# A helical minibinder against a Mycolicibacterium oxidoreductase

A surface rich in leucine, proline, valine and methionine offers plenty of hydrocarbon to bury but few side chains that can form hydrogen bonds. That is the problem at this site on a deazaflavin-dependent oxidoreductase of the nitroreductase family, from Mycolicibacterium. All structures and binding effects described here come from computation rather than measurement.

Target sequence: MPLPRPLRVLPRYLNPVLRPVAGYLPPLAVLHHTGRKSGNPYASPVQAYPVPGGYIAAYAYSDSPQWAQNLLTVGHGQMARAGKRYTIANPRHLGDEGLEQLPKPVAAMMRGMGVRGFLQFDTTVQQ

Starting binder, 65 residues: SEAEEVLRDIARKPRSGLKNMLDALEEEGFDLKNIEKMSPKKKKELAKYMRIFVLAKLVNVAQMQ

Here is the predicted structure of the unmutated complex.
């Protein structure tokens, strides 16, 4: 039997690898957000899907992820997606009604993964 | 290889997310039992949804820490 590396270390390696590349691999994006208490810069890989005027970014394992709380409180940020950079404006919480804005197979996948909320925001392409 | 084992482990996990997506694709007229007979446009669309699933799963795994 082969001696594979244990899968328990995969999450530790994925985040550092995903952070520099997710902005080139739609539907992934990197959200750049400022700590609402610390003021420190952070960068978080997410799934982001287009909607009129901007994007929605899914909450994977928490109803209120830290990156979403930061963007909601601070009110602005940046996104890297599909090789472009964006300024984020007007972040607001969107519940599971956000699933209705996705193609049906994607919405079904997200229901099965337990996604029940999104951050919605407007975007302007940066130069 | 380690990459093959990672992919195999992701595929083996019972994933209502993948099953949910495949069921929705069949409801939209993708005949998943006869993929080779799909038009090139349908095959391209199916491949897009499979990429979306794989990438979504990778982000979810990365965020489990």
């Amino acid at each position: 039997m082969p001696l594979p590396r244990p899968l328990r270390v995969l999450p530790r390696y994925l985040n550092p690898v995903l952070r520099p590349v997710a902005g080139y691999l739609p539907p992934l994006a990197v959200l750049h957000h400022t700590g609402r208490k610390s003021g420190n810069p952070y960068a978080s890989p997410v799934q982001a899907y287009p909607v009129p005027g901007g994007y929605i970014a899914a909450y994977a394992y928490s109803d209120s992820p830290q990156w979403a709380q930061n963007l909601l409180t601070v009110g602005h940020g940046q996104m890297a997606r599909a090789g472009k950079r964006y300024t984020i404006a007007n972040p607001r919480h969107l519940g599971d009604e956000g699933l209705e804005q996705l193609p049906k197979p994607v919405a079904a996948m997200m229901r099965g993964m337990g996604v029940r909320g999104f951050l919605q925001f407007d975007t302007t392409v940066q130069q | 290889s380690e990459a093959e084992e990672v992919l195999r482990d992701i595929a083996r996990k019972p994933r209502s997310g993948l099953k949910n997506m495949l069921d929705a694709l069949e409801e939209e007229g993708f005949d998943l039992k006869n993929i080779e007979k799909m038009s090139p446009k349908k095959k391209k669309e199916l491949a897009k949804y499979m990429r979306i699933f794989v990438l979504a799963k990778l982000v979810n795994v990365a965020q489990m820490q």

The binder meets the target with two helices and a short C-terminal tail. Each step makes substitutions in the running best, initially the starting binder, and is judged against it.

## The binder's ends and helix 2

Step 1 combines V6R and Q65W, and predicted affinity falls. Binder V6 lies against target L7 and L10, whereas arginine finds no lasting partner. In the tail, W65 keeps the glutamine's contact with target P11 but loses R12. A charge probably suits the leucine patch poorly, though either substitution could be responsible. Neither is kept.

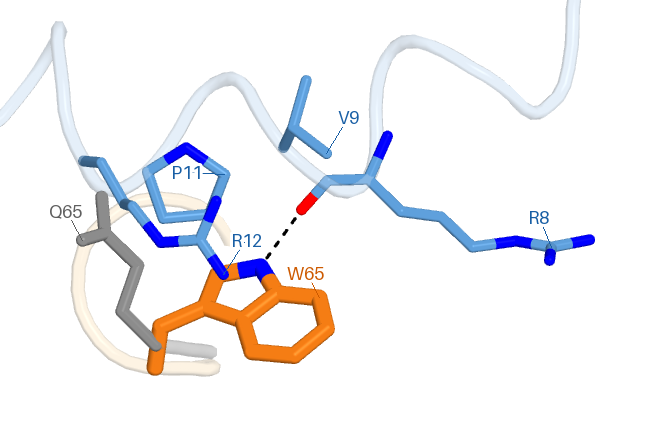
Q65W beside target R8, V9, P11 and R12, with the old side chain in gray, the new one in orange and target residues in blue. Dashes in these pictures mark polar contacts in a single prediction; the text follows the consensus of the predictions, so the two can differ.

Step 2, V59F with A62F, is predicted to be strongly deleterious. Binder F59 trades target V46 for L18 and P45, while F62 spreads beyond target L14 and N15 to L10, P11 and L18. Meanwhile, binder F53, L55 and L58 lose target M113, L28 and L14, respectively. The rings may gain their own contacts by propping up the rest of helix 2. The starting binder remains the running best.

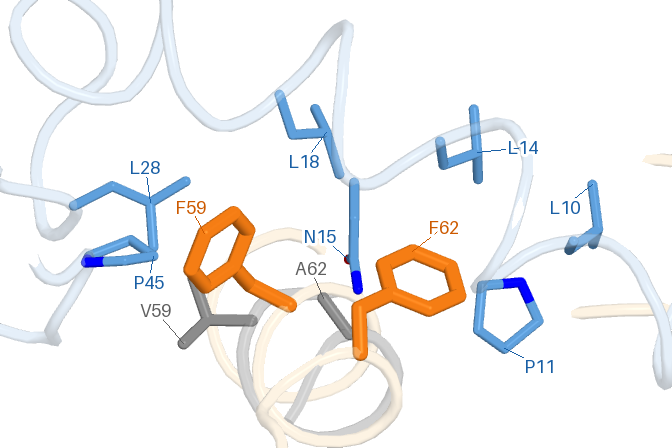
V59F and A62F among target L10, P11, L14, N15, L18, L28 and P45.

With P14F and N60Q in step 3, predicted affinity rises sharply. Binder position 14 has no persistent contact before or after. Binder N60 rests against target Y61, while Q60, one methylene longer, meets target A60 and M113 and hydrogen-bonds to their backbones. Binder N20 and Q63 gain hydrogen bonds to the target backbone at A108 and A60, respectively, and binder S16 reaches target G112, although binder F53 loses target M113 and binder L55 loses target L25.

Backbone groups are plausible anchors on so nonpolar a surface, but the paired change cannot show which substitution matters. Both enter the running best.

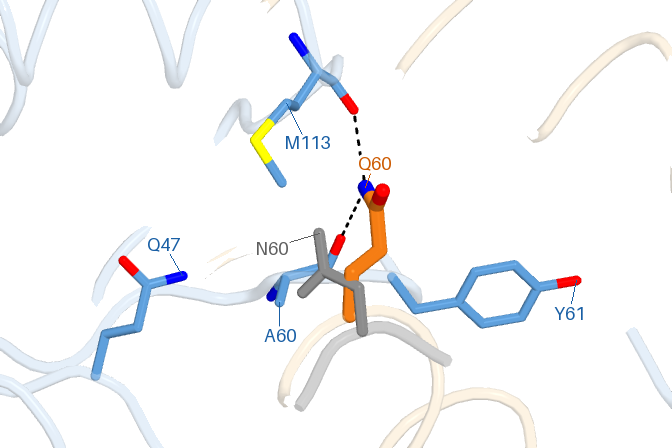
N60Q with target Q47, A60, Y61 and M113.

Step 4 introduces A3E and is predicted to be neutral. Binder A3 only grazes target P4 and L7, while the glutamate settles against target P4 and P6. At this edge of the site its charge can probably stay in water, with little gained or lost. Alanine is retained.

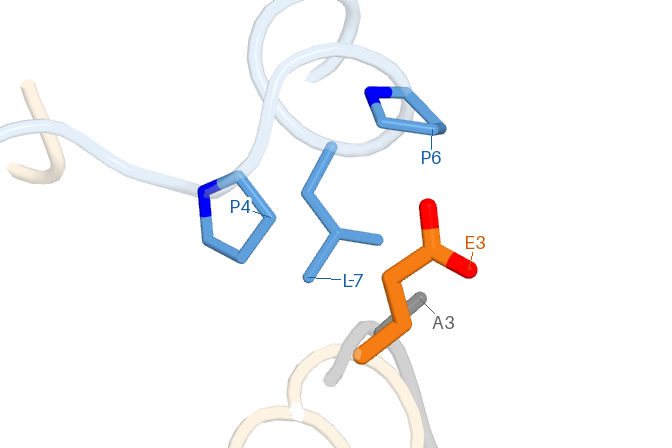
A3E near target P4, P6 and L7.

Step 5, F53Y, is predicted to be beneficial. Either ring lies against target M109, a common pairing of aromatic and methionine side chains. The new contact appears elsewhere, between binder F14 and target M113. The hydroxyl may adjust how the helices sit, but the contacts at binder position 53 do not explain the gain. Y53 joins F14 and Q60 in the running best.

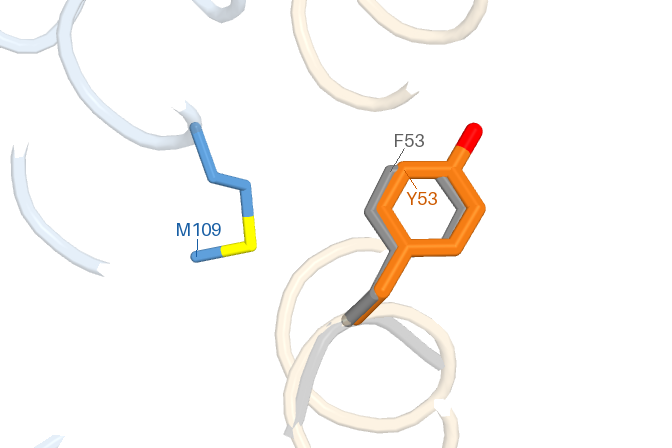
F53Y beside target M109.

## Early helix 1 and the target's N-terminal region

Step 6 pairs A3K with V6H, and predicted affinity falls steeply. In the running best, binder A3 sits against target L7; lysine gives that up and only skims target P6. Binder H6 retains the valine's neighbors, target P4 and L7, but presents a more polar group to them. A poorer match to this hydrocarbon patch is a reasonable explanation for the pair, which is discarded.

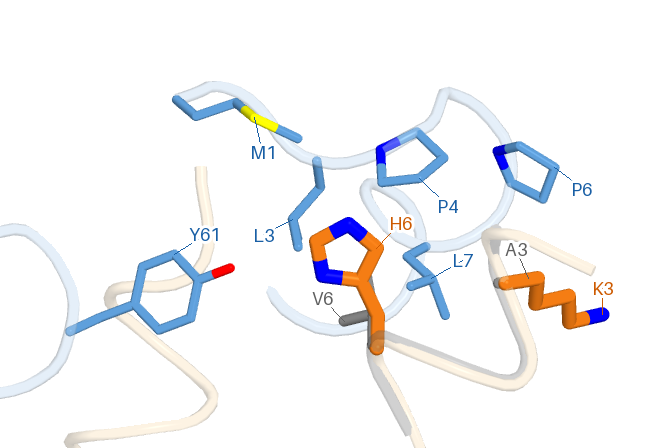
A3K and V6H with target M1, L3, P4, P6, L7 and Y61.

In step 7, I10F lowers predicted affinity by a wide margin. Binder I10 contacts target Y61, but phenylalanine makes no sustained contact with the target. Binder F14 also leaves target M113 as binder K57 meets it. An aromatic neighbor does not guarantee ring stacking, and the branched isoleucine seems to fit this space better. I10 stays.

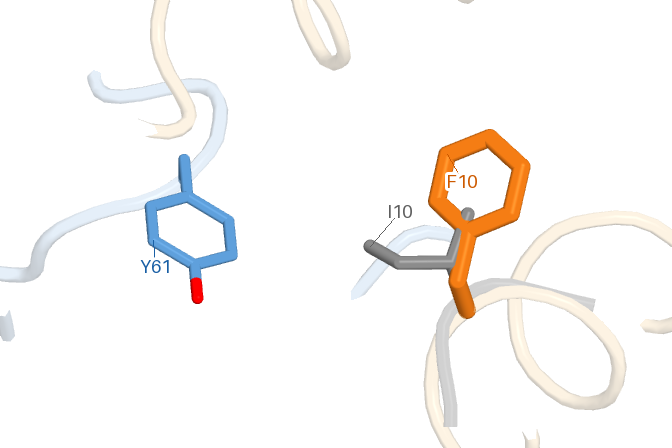
I10F beside target Y61.

E2I and A62L, in step 8, are predicted to be highly deleterious. Binder I2 loses the glutamate's contact with target P4. Binder L62 touches target P11, L14, N15 and L18, but lacks the hydrogen bond from the alanine's backbone to target N15. Binder V6 also parts from target P4 and L7. As in step 2, bulk at binder position 62 may displace other contacts, although neither step isolates it. The pair is dropped.

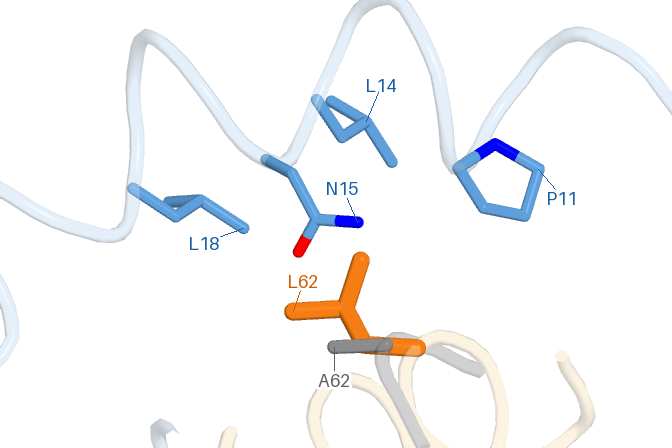
A62L among target P11, L14, N15 and L18.

Step 9 makes L7V and R51K, with a large fall in predicted affinity. Binder V7 still touches target L7, and binder K51 preserves the arginine's hydrogen bond to the backbone of target P26. The losses are indirect: binder E2, A3 and F14 separate from target P4, L7 and M113, respectively. Valine is shorter and favors helices less than leucine, which could unsettle helix 1, but the direct contacts leave the cause open. The running best is unchanged.

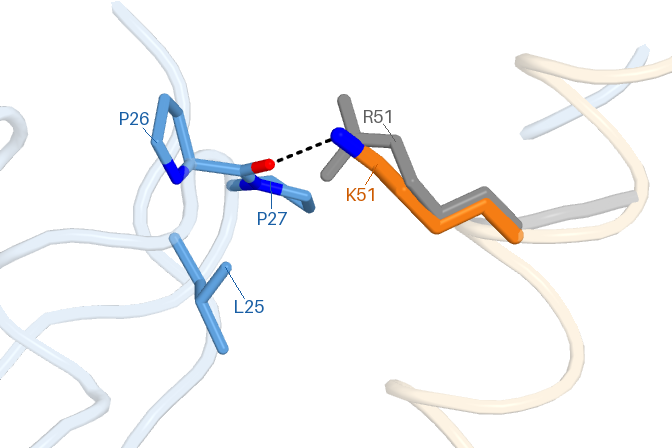
R51K near target L25, P26 and P27.

## The target's strands and the helix around its P105

Step 10 brings I52Q and V59I, and predicted affinity drops sharply. Binder I52 bridges target P27, V106 and M109, whereas glutamine keeps only P27. Binder I59 adds target P45 to the valine's partners, L28, V46 and Q47. Placing an amide in a hydrophobic cluster is a likely cost, though the extra bulk at binder position 59 may also contribute. Neither is adopted.

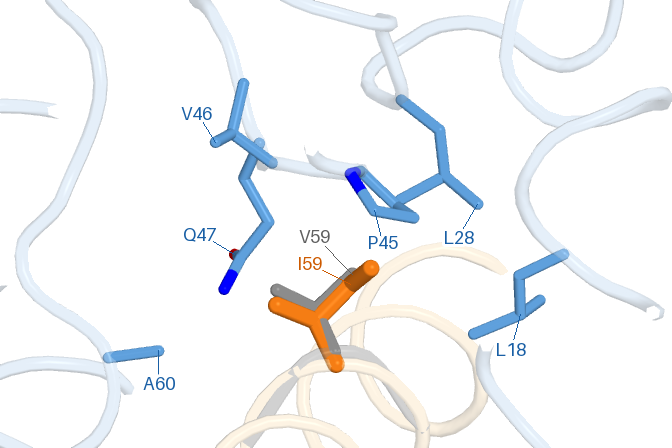
V59I with target L18, L28, P45, V46, Q47 and A60.

Y49G, in step 11, is predicted to be severely deleterious. Binder Y49 covers target P105 and V106. With glycine, the binding arrangement cannot be modelled reliably, so its contacts are unknown. Removing the ring takes away a broad surface suited to proline, and glycine may loosen helix 2 as well. The tyrosine is retained.

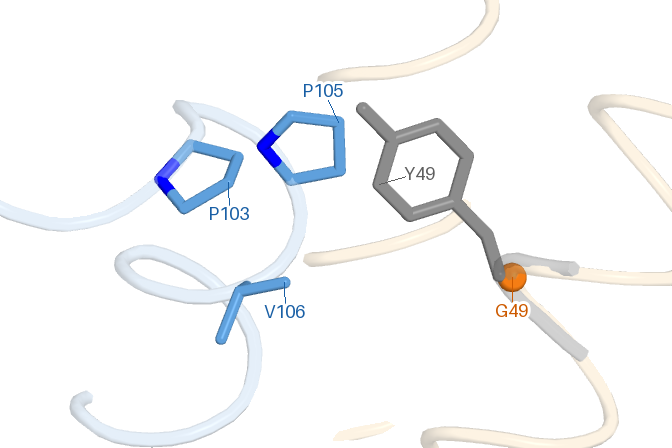
Y49G near target P103, P105 and V106.

Step 12 combines E28P with V59I, and predicted affinity falls far below that of the running best. Binder E28 leans on target P105, a contact that proline fails to hold. Binder I59 again reaches target P45, this time losing Q47. Proline lacks a backbone NH and could distort helix 1. However, V59I is shared with step 10 and is never tested alone, so its part is unresolved. Both substitutions are set aside.

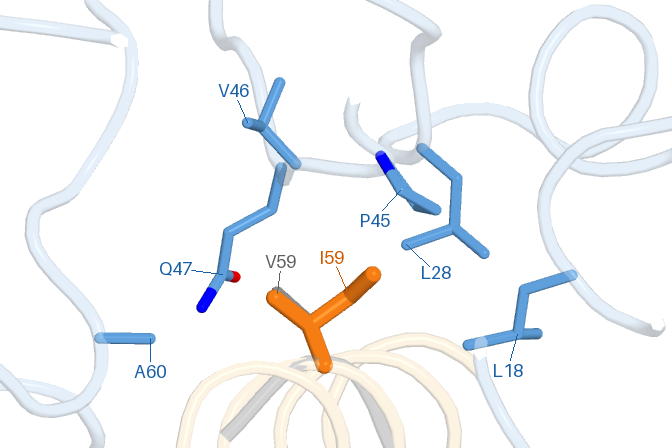
V59I among target L18, L28, P45, V46, Q47 and A60.

In step 13, N20S causes a large loss of predicted affinity. Binder N20 both touches target A108 and hydrogen-bonds to its backbone. Serine keeps the touch without the bond, and binder A24 loses target P105. The shorter side chain apparently cannot reach the backbone, suggesting that the placement of a polar group matters here. N20 is kept.

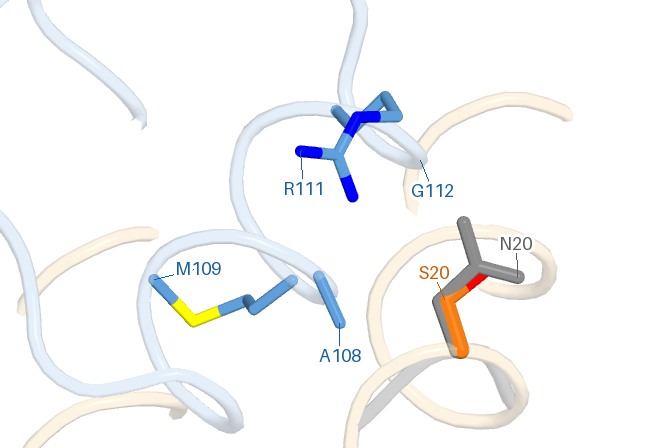
N20S beside target A108, M109, R111 and G112.

Step 14, N20E with Q65R, is predicted to be strongly deleterious. Binder E20 contacts target A108 and G112 but loses the backbone hydrogen bond. Unlike asparagine, a charged glutamate cannot donate to a carbonyl, which may account for some of the cost. Binder position 65 makes only glancing contacts with either side chain, while binder E2 and V6 lose target P4. The pair is not carried forward.

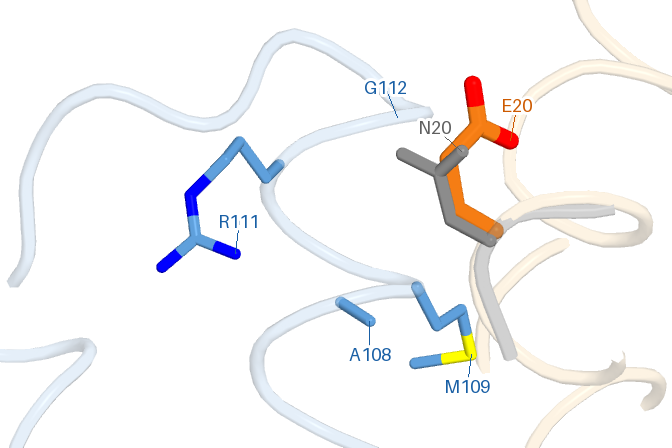
N20E beside target A108, M109, R111 and G112.

## Around target L7, M113 and L28

With L7E in step 15, predicted affinity falls. The binder's L7 rests against the target's L7, which glutamate scarcely reaches, and binder A3 loses that same target leucine. Together with step 9, this suggests a preference for a nonpolar side chain of leucine's reach. The running best keeps its leucine.

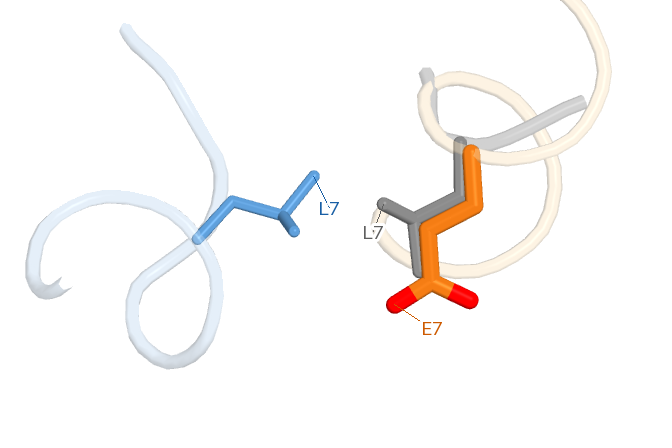
Binder substitution L7E beside target L7.

Step 16 pairs F14G with K57V and leaves predicted affinity about level. Glycine loses the ring's contact with target M113, which binder position 57 only brushes as either lysine or valine. Binder S16 gains a hydrogen bond to the backbone of target G112, while binder V59 loses target L28. The F14 ring seems dispensable in this combination, though gains and losses could be cancelling. The running best stands.

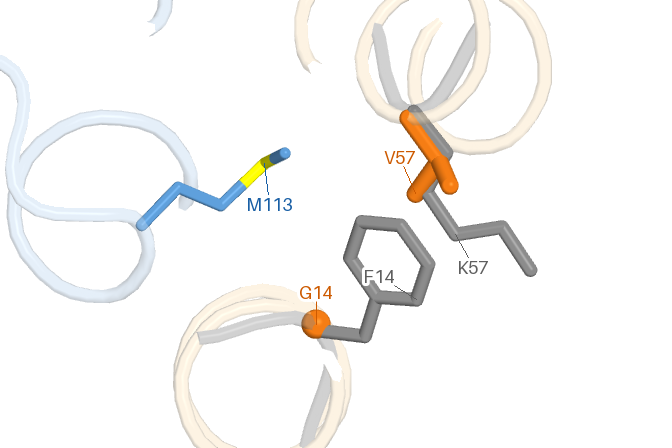
F14G and K57V near target M113.

Step 17, the reversion Q60N, is predicted to be neutral. Asparagine keeps the hydrogen bond to the backbone of target A60 and still touches target M113, though it no longer bonds to it. Binder S16 bonds to the backbone of target G112 and binder Q65 meets target P11, perhaps compensating. Q60 stays, but given this result and step 16, the large gain in step 3 cannot be assigned to either of its substitutions alone.

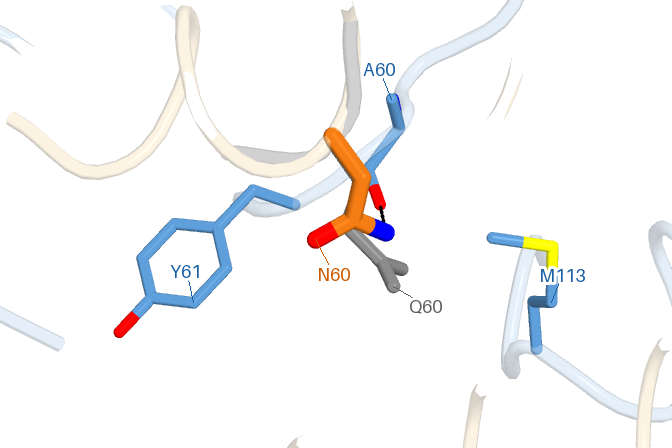
Q60N with target A60, Y61 and M113.

Step 18 introduces L55Y and L58Q, and predicted affinity falls steeply. Binder Y55 extends from target L28 to L25 and P27, while binder position 58 remains at the fringe of target L14 and L18. Binder R51 loses its hydrogen bond to target P26, and binder V59 loses target L28, despite new contacts from binder S16, Q60 and Q65. The ring may crowd the target loop, or the glutamine may suit the nearby leucines poorly. Neither is kept.

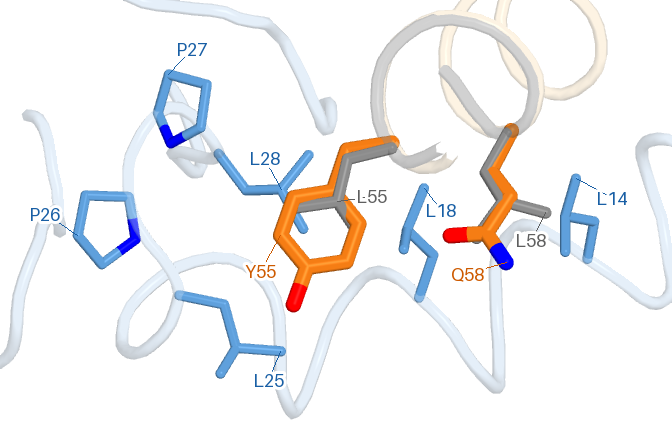
L55Y and L58Q with target L14, L18, L25, P26, P27 and L28.

## The whole interface

The best design overall comes from step 5 and carries P14F, F53Y and N60Q. Its predicted affinity is far above that of the starting binder, and its interface is modelled with confidence.

Final binder: SEAEEVLRDIARKFRSGLKNMLDALEEEGFDLKNIEKMSPKKKKELAKYMRIYVLAKLVQVAQMQ

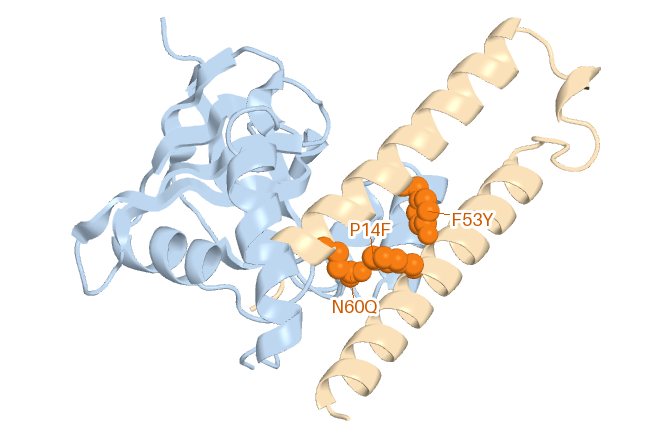
The final complex, with the target in pale blue, the binder in pale orange and side chains that differ from the start as orange spheres.

The predictions favor a closely fitted nonpolar face on the binder. Y49 supplies a ring over target P105 and V106, and tyrosine is preferred to phenylalanine at binder position 53, beside target M109. Aliphatic side chains suit binder positions 7 and 10, facing target L7 and Y61. Paired substitutions suggest, less firmly, keeping binder V6, I52 and L55 aliphatic and V59 and A62 compact.

The favored polar groups reach the target's backbone. The clearest case is the amide of binder N20 at target A108. Binder R51 and Q63 also make such bonds, and position 60 accepts either glutamine or asparagine.

The predictions disfavor charge against the target's N-terminal leucines, replacing binder Y49 with glycine, and probably proline within helix 1 or extra bulk at binder positions 55, 59 and 62. A larger side chain often touches more of this target while contacts elsewhere disappear, so each substitution is best judged across the whole interface.